The nanobody in this run covered a patch of the quinol monooxygenase YgiN made of beta strands, an adjoining loop and neighbouring helices. The strands offered mostly hydrophobic side chains, while the loop and helices carried several charges. All structures and outcomes described here were computed rather than measured, with each design judged at its predicted interface.

Target sequence: MHVMIRSKVGAEHVERSLELLREVYAELDRVRPERLRYASYQLDDKVTFVAFAEMDGPEVLRPLEAFQRYRAALDEFCEDPPELTMLDEVGSYGFR

Starting nanobody: EVQLVESGGGLVQAGGSLRLSCVASGIDVSRTALAWYRQPPGNERDWVATITRRGTHYADSVKGRFTVSRDNAKNTLYLQMNSLEPEDTATYYCWDHFKDIWGQGTLVTVSS

Backbone model:
Amino acid sequence: MHVMIRSKVGAEHVERSLELLREVYAELDRVRPERLRYASYQLDDKVTFVAFAEMDGPEVLRPLEAFQRYRAALDEFCEDPPELTMLDEVGSYGFR
Amino acid sequence: EVQLVESGGGLVQAGGSLRLSCVASGIDVSRTALAWYRQPPGNERDWVATITRRGTHYADSVKGRFTVSRDNAKNTLYLQMNSLEPEDTATYYCWDHFKDIWGQGTLVTVSS
């Protein structure tokens, strides 16, 4: 399945959000889960983050401790809850 | 603390209908992303349906037969299952995407 997650953090939380995301990608580089594709982007407003994930189910994320810390922090950092959108893949090229 | 409790499972003949319920506490069903998964006997959990603030999405195998909905006043997620087939036999679980919390499941058996 493919999902998009949109999160808008308070301006005072931007640096901490980036730090937590760097920890997530350090964890992904070390663990190298085979059934997960994940990409994160910071928008030009600096406070909005968009992530794309491809996975078969949520079990691949459960053992990822840095990811769980990042996800938990978003409860505090986001004034409005993150939004999840289910996606149908139309195609991809050169992505990653 | 977040909890999800499924109910409404049982034995039904092929072609029949059932409605499953998932009662949530510690989260607001109107503001999260909730999903139904099912685990057929001897198999892994398969995605069935998801409801978000933006809409609903279904696995191809259940489209047109299953409908996910919610009742915000009761903080409850529903799965209406119509035109049931023996292949729909499974334990059904509700799951909260953001909290990564599962219910204990409810068994649905569809006899031919």
């Amino acid at each position: 399945m493919h999902v998009m997650i949109r999160s808008k953090v308070g301006a005072e939380h931007v640096e901490r959000s980036l730090e937590l995301l760097r920890e997530v990608y350090a964890e992904l580089d070390r663990v190298r889960p085979e059934r997960l594709r994940y990409a994160s982007y910071q928008l030009d407003d600096k406070v909005t983050f968009v992530a794309f994930a491809e996975m078969d189910g949520p079990e691949v994320l459960r053992p990822l401790e840095a990811f769980q810390r990042y996800r938990a922090a978003l409860d505090e950092f986001c004034e409005d809850p993150p939004e999840l959108t289910m996606l149908d893949e139309v195609g991809s090229y050169g992505f990653r | 603390e977040v909890q999800l409790v499924e109910s409404g499972g049982g034995l039904v003949q092929a072609g029949g209908s059932l409605r499953l319920s998932c009662v949530a506490s510690g989260i607001d069903v109107s503001r999260t992303a909730l999903a139904w998964y099912r685990q057929p006997p001897g198999n892994e959990r398969d995605w069935v349906a998801t409801i978000t603030r933006r809409g609903t999405h279904y696995a191809d195998s259940v489209k047109g037969r299953f409908t996910v909905s919610r009742d915000n006043a009761k903080n409850t997620l529903y799965l209406q299952m119509n035109s049931l087939e023996p292949e729909d036999t499974a334990t059904y679980y509700c799951w909260d995407h953001f909290k990564d919390i599962w219910g204990q499941g409810t068994l649905v058996t569809v006899s031919s």

Residues are numbered sequentially along each chain, not by an antibody scheme, and every mutation was in the binder. Initially, its CDR1 and CDR2 loops lay along the target's Pro81 to Met86. CDR3 touched target Pro82 and Leu84 and formed salt bridges with Arg62 and Asp75, while framework aromatics met target Met1, Pro58 and Met86. Each candidate was built from, and compared with, the running best, beginning with this design.

The first candidate changed His97 to Leu and Asp100 to Asn, and predicted affinity decreased sharply. His97 had rested on target Leu84, and Asp100 had paired with target Arg62. Asparagine resembles aspartate but lacks its charge, which may have mattered, though the variant could not be placed reliably enough to tell.

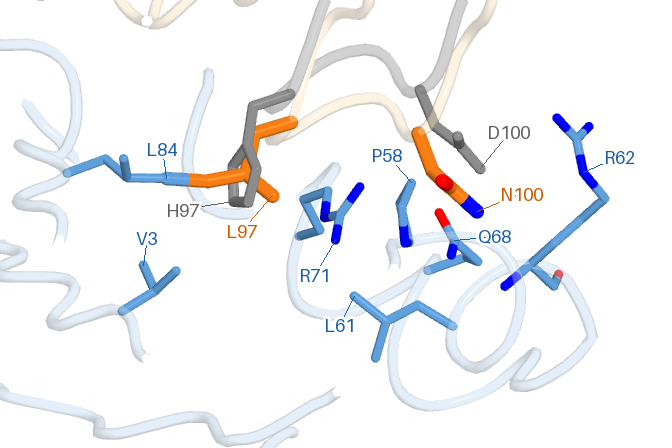
His97 to Leu and Asp100 to Asn near target Leu84 and Arg62, with old side chains gray, new ones orange and target residues blue. In every panel, a dashed line is a polar contact in that particular model; the text follows the consensus of the predictions, so the two can differ.

Thr52 to Asp with Asp100 to Ser gave a much poorer predicted binder. No dependable binding arrangement emerged. Plausibly, a charge was unwelcome where Thr52 had touched the target's hydrophobic Leu84, or serine could not replace the salt bridge to its Arg62.

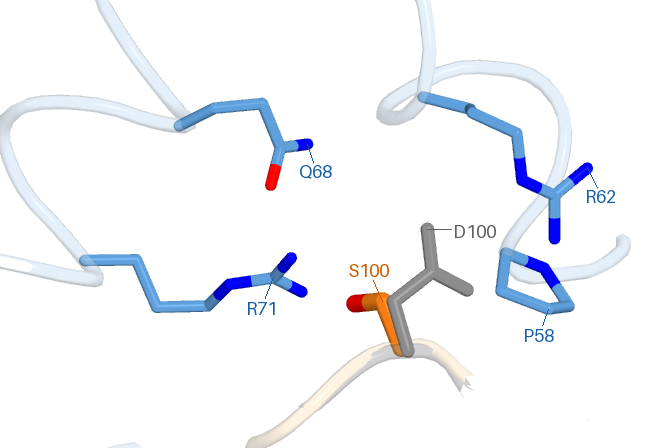
Asp100 to Ser, laid onto the earlier design's pose, with target Pro58, Arg62, Gln68 and Arg71.

With Arg53 to Leu, His57 to Tyr and His97 to Phe, the modelled interaction got stronger. Position 53 stayed peripheral, and Tyr57 kept the contact with target Met86. Phe97 reached beyond target Leu84 to Ile5 and Met55, and the binder's Phe98 also gained Ile5, although its Tyr37 left Pro58. A nonpolar ring suits such greasy surroundings, but the three mutations shared the credit. This became the running best.

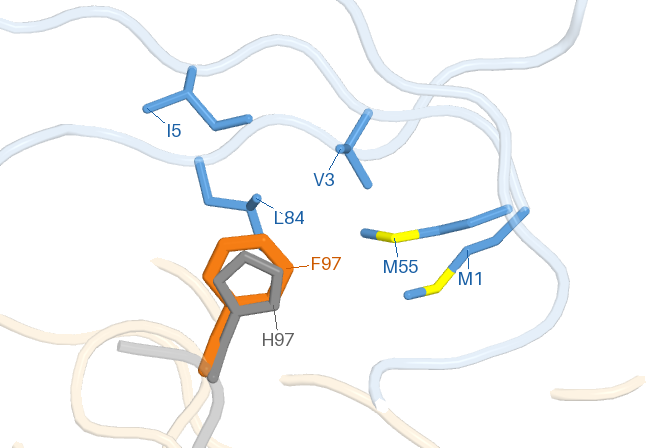
His97 to Phe among target Met1, Val3, Ile5, Met55 and Leu84.

Combining Arg31 to Asn, Phe97 to Tyr and Asp100 to Asn was expected to hurt considerably. Arg31 had lain against target Pro81, Phe97 had sat in the hydrophobic patch, and Asp100 had by now paired with both target Arg62 and Arg71. Burying a hydroxyl or losing that charge could have been costly, but the new complex was too uncertain to say.

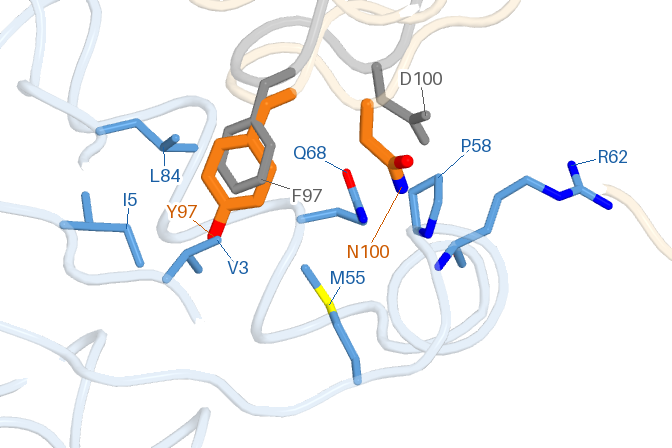
Phe97 to Tyr and Asp100 to Asn with target Ile5, Met55, Arg62 and Leu84.

The next candidate, Tyr57 to Ile and Phe98 to Ile, was far inferior by the score. The two rings had covered target Met86 and target Ile5, Pro82 and Leu84, respectively. Isoleucine is hydrophobic but shorter and branched, so shape may have mattered, although no trustworthy pose was available to check.

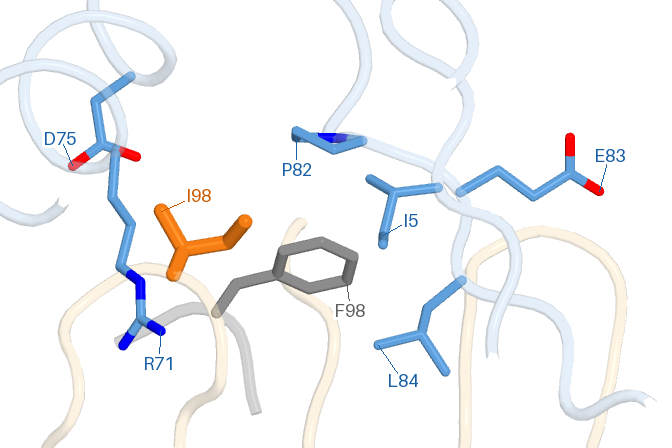
Phe98 to Ile beside target Ile5, Pro82 and Leu84.

Predicted affinity also decreased steeply for Arg31 to His with Ala33 to Ile. The original residues had touched target Pro81 and Leu84, and the variant's placement was unresolved. One possibility was that isoleucine crowded a space that had fitted alanine's single methyl group.

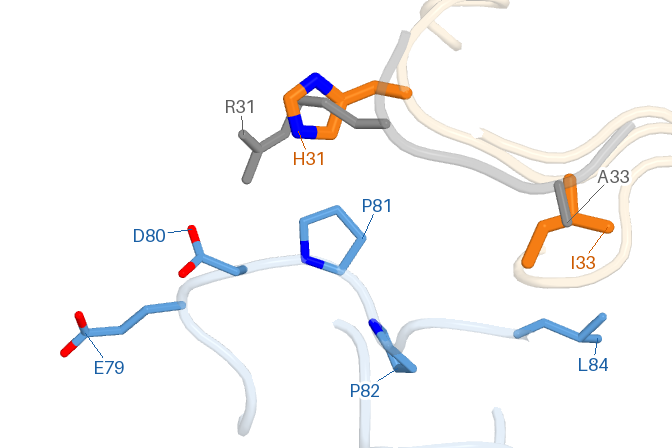
Arg31 to His and Ala33 to Ile along target Glu79, Pro81 and Leu84.

Ser30 to Gly and Thr52 to Ser produced a better predicted binder. Position 30 made no lasting target contact in either form. Ser52 stayed against target Leu84 and added a hydrogen bond to its backbone, perhaps because shedding threonine's methyl let the hydroxyl approach. The binder's Tyr37 regained target Pro58, and its Arg54 settled against Glu83 and Thr85. Neither mutation was tested alone, and both entered the running best.

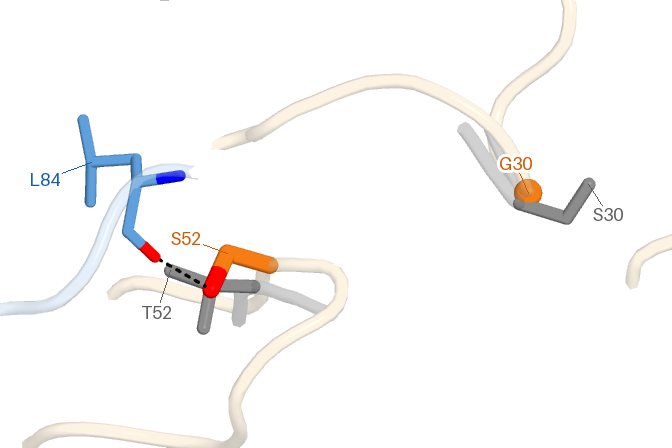
Thr52 to Ser and Ser30 to Gly, shown with target Leu84.

Changing Tyr57 to Trp and Phe97 to Trp increased predicted affinity. Trp57 retained target Thr85 and Met86 and added a hydrogen bond to the Met86 backbone. Trp97 traded target Ile5 for a wider spread over Met1, Val3, Met55 and Met86, while keeping Leu84. The binder's Arg54 lost Thr85 and its Phe98 lost Ile5. Tryptophan offers both a broad nonpolar face and a hydrogen-bond donor, which seemed to suit these strands. The pair was carried into the new running best.

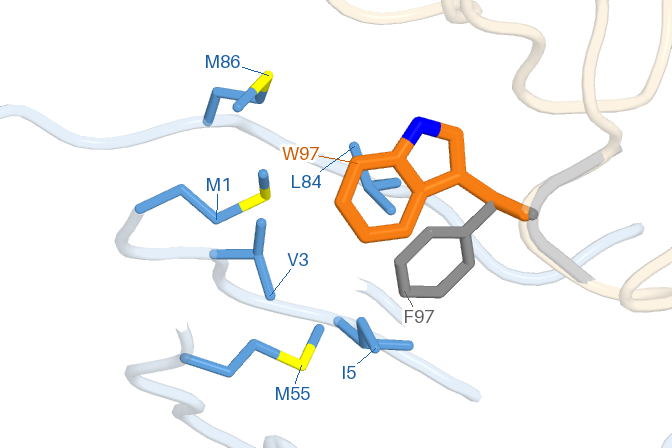
Phe97 to Trp with target Met1, Val3, Ile5, Met55, Leu84 and Met86.

Asp28 to Ile together with Trp57 to His made the modelled interaction much weaker. Position 28 stayed off the target. His57 still met target Met86 but lost Thr85 and the backbone hydrogen bond, suggesting that the smaller ring could not span both. The binder's Arg54 also left target Glu83 and Leu84, and its Trp97 left Met86.

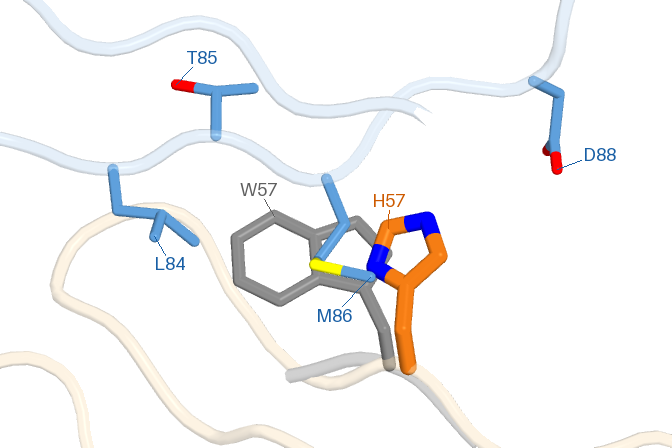
Trp57 to His near target Leu84, Thr85, Met86 and Asp88.

A candidate carrying Arg54 to Tyr and Trp57 to Glu was markedly inferior by the score. Tyr54 gave up target Glu83 and Leu84 and only grazed Thr85. Glu57 kept just target Met86, without the hydrogen bond, and the binder's Trp97 lost Met86. A carboxylate cannot donate to a backbone carbonyl and was probably a poor cover for methionine.

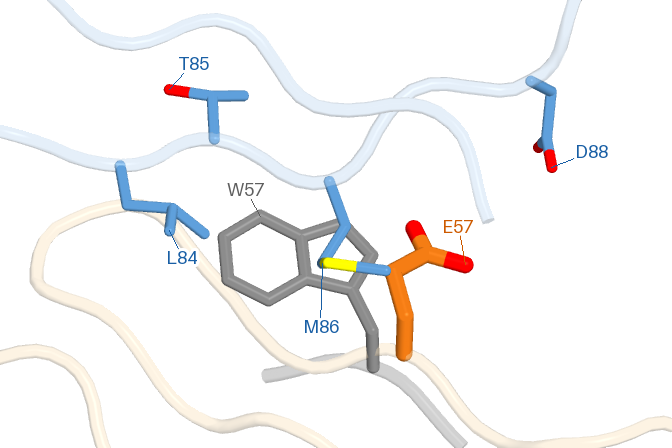
Trp57 to Glu near target Leu84, Thr85, Met86 and Asp88.

Ser52 to Thr, Trp57 to Tyr and Trp97 to His, all returns to earlier residues, were together expected to hurt greatly. The hydrogen bonds to the target backbone at Leu84 and Met86 disappeared, and His97 touched only Leu84. A salt bridge from the binder's Arg54 to target Glu83 apparently could not compensate.

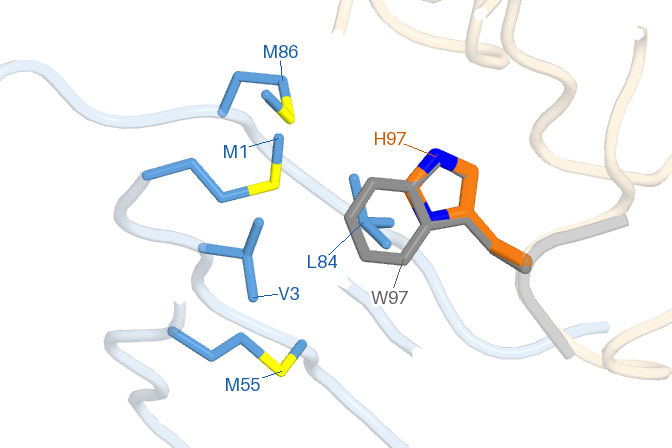
Trp97 to His with target Met1, Val3, Met55, Leu84 and Met86.

For Arg31 to Asn, Ser52 to His and Trp57 to Arg, predicted affinity decreased substantially. The contacts explained this only partly, since His52 and Arg57 preserved both backbone hydrogen bonds and touched more of the target, with Arg57 even pairing with its Asp88. However, Asn31 lost arginine's hydrogen bond to the target's Glu79 backbone and only brushed Pro81, while the binder's Trp97 lost Met86. More contacts did not guarantee a better prediction.

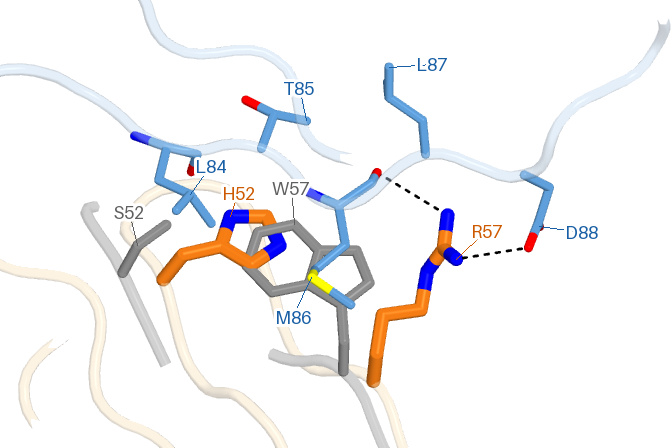
Ser52 to His and Trp57 to Arg along target Leu84, Thr85, Met86, Leu87 and Asp88.

Trp97 to Ile with Asp100 to Asn yielded a poorer predicted binder. Ile97 gained a hydrogen bond from its backbone to target Arg71 but kept only Leu84 of the hydrophobic patch. Asn100 merely skimmed the target helices, without the salt bridges to Arg62 and Arg71, and the binder's Trp57 lost its hydrogen bond. Reduced coverage and lost charge were both plausible causes.

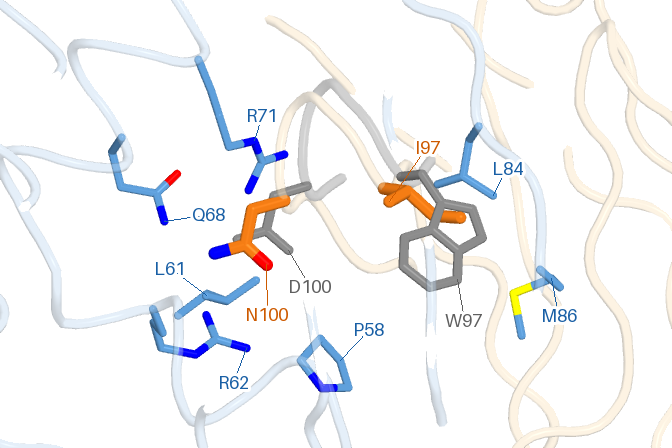
Trp97 to Ile and Asp100 to Asn with target Arg62, Arg71, Leu84 and Met86.

After Trp57 to Leu and Phe98 to Met, the modelled interaction got far weaker. The rings had covered target Thr85 and Met86, and target Pro82 and Leu84. With no reliable pose, it could only be inferred that these more flexible, non-aromatic replacements fitted less well.

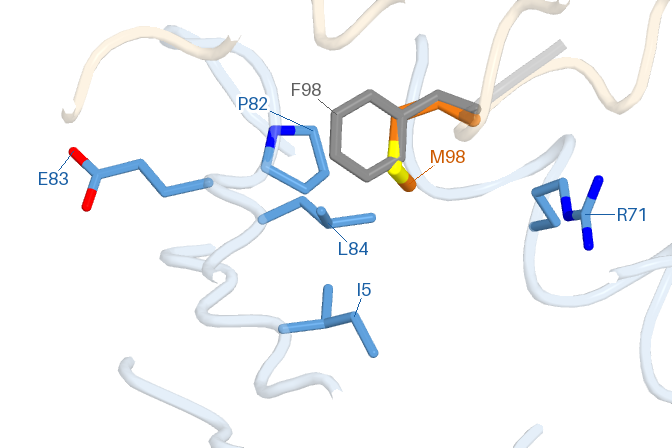
Phe98 to Met near target Ile5, Pro82 and Leu84.

Pairing Ser52 to Thr with Trp57 to Phe gave a considerably poorer predicted binder. Thr52 and Phe57 still touched target Leu84 and Met86, but both backbone hydrogen bonds and the Thr85 contact vanished. The binder's Arg54 also left target Glu83 and Leu84. Phenylalanine has no side-chain donor, so a ring alone may not have been enough.

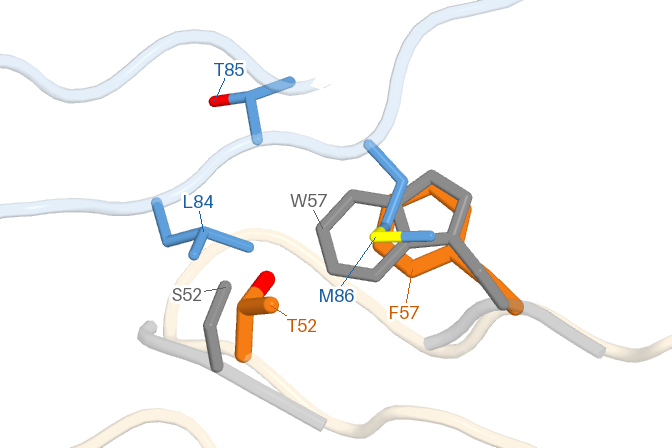
Ser52 to Thr and Trp57 to Phe against target Leu84, Thr85 and Met86.

Leu53 to Met plus Trp95 to Arg was inferior by the score. Met53 lost a marginal contact with target Pro81, while Arg95 stayed on target Pro58 and formed a salt bridge with Glu59. The binder's Arg31 also gained target Asp80, but its Trp97 lost Met86 while gaining Pro58, and its Asp100 lost the bridge to Arg71. The new charge pairs apparently did not offset these shifts.

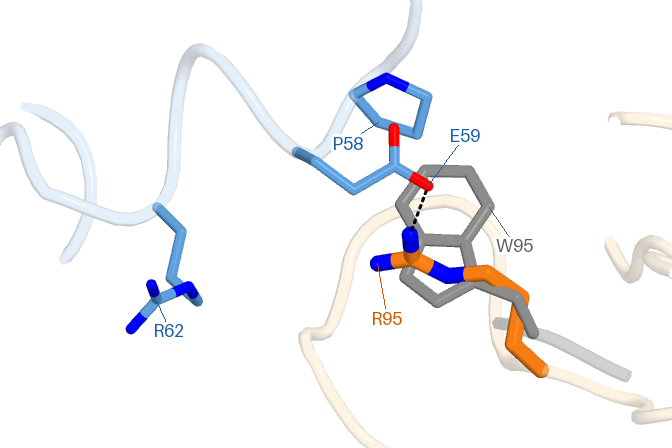
Trp95 to Arg beside target Pro58, Glu59 and Arg62.

Arg54 to Tyr with Trp57 to Leu was expected to hurt badly. Tyr54 hydrogen-bonded to target Glu83 but lost Leu84. Leu57 held only target Met86, without the backbone hydrogen bond, and the binder's Trp97 again left Met86. This hinted that the two tryptophans supported each other around that methionine.

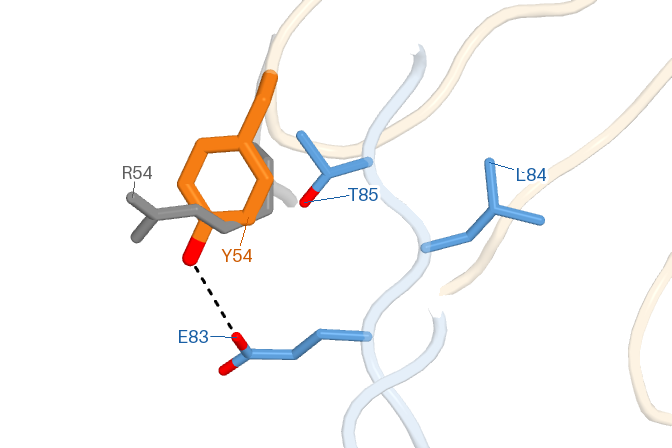
Arg54 to Tyr with target Glu83, Leu84 and Thr85.

With Arg31 to Asp and Thr50 to Phe, predicted affinity decreased greatly. Asp31 kept target Pro81 but lost the hydrogen bond to Glu79, and it placed a negative charge by an acidic loop. Phe50 added target Leu84 to its Met86 contact, yet the binder's Trp97 shifted from Met1 and Met86 toward Ile5, possibly crowded by the new ring.

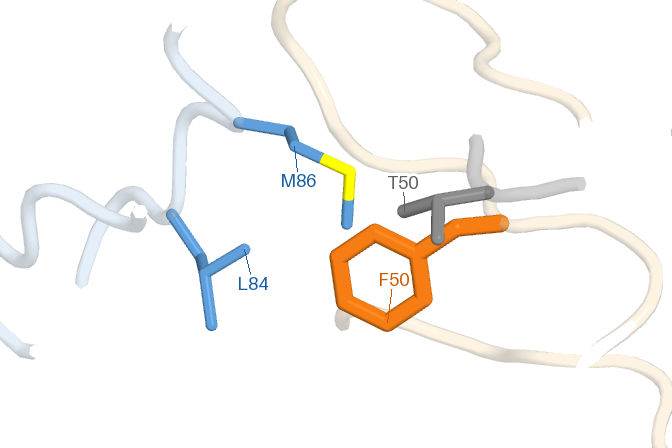
Thr50 to Phe against target Leu84 and Met86.

The overall best was therefore the design that introduced both tryptophans, differing from the start by Ser30 to Gly, Thr52 to Ser, Arg53 to Leu, His57 to Trp and His97 to Trp. It was a far better predicted binder than the starting nanobody, though its modelled interface was only moderately confident.

Final nanobody: EVQLVESGGGLVQAGGSLRLSCVASGIDVGRTALAWYRQPPGNERDWVATISLRGTWYADSVKGRFTVSRDNAKNTLYLQMNSLEPEDTATYYCWDWFKDIWGQGTLVTVSS

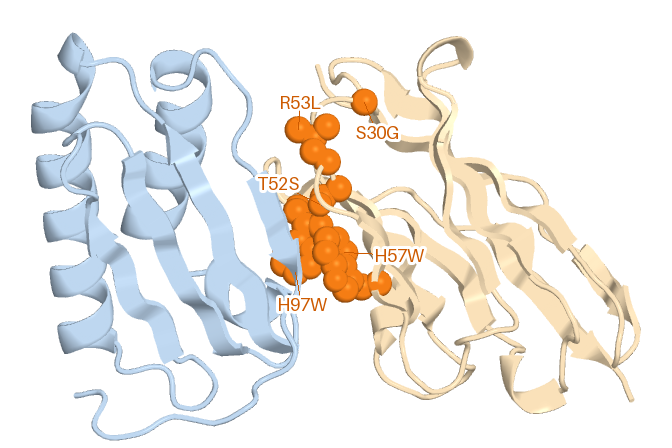
The whole final complex, with the target pale blue, the binder pale orange and side chains that differ from the start as orange spheres.

Since mutations always came in groups, individual preferences remained inferences. The predictions favored a large aromatic at binder position 97, covering target Met1, Val3, Met55, Leu84 and Met86. Along the target's Leu84 to Met86 strand, they favored a small hydrogen-bonding serine at 52 and a tryptophan at 57 that could both cover side chains and bond to the backbone. Around this core, they favored keeping the binder's Phe98 on target Pro82 and Leu84, Trp95 on Pro58, Arg31 by the acidic loop, Arg54 by Glu83, and a negative charge at 100 facing Arg62 and Arg71. They argued against shrinking the interface aromatics, neutralizing position 100, adding bulk at 33 or 50, placing acids at 31, 52 or 57, and gaining peripheral salt bridges at the expense of the hydrophobic core.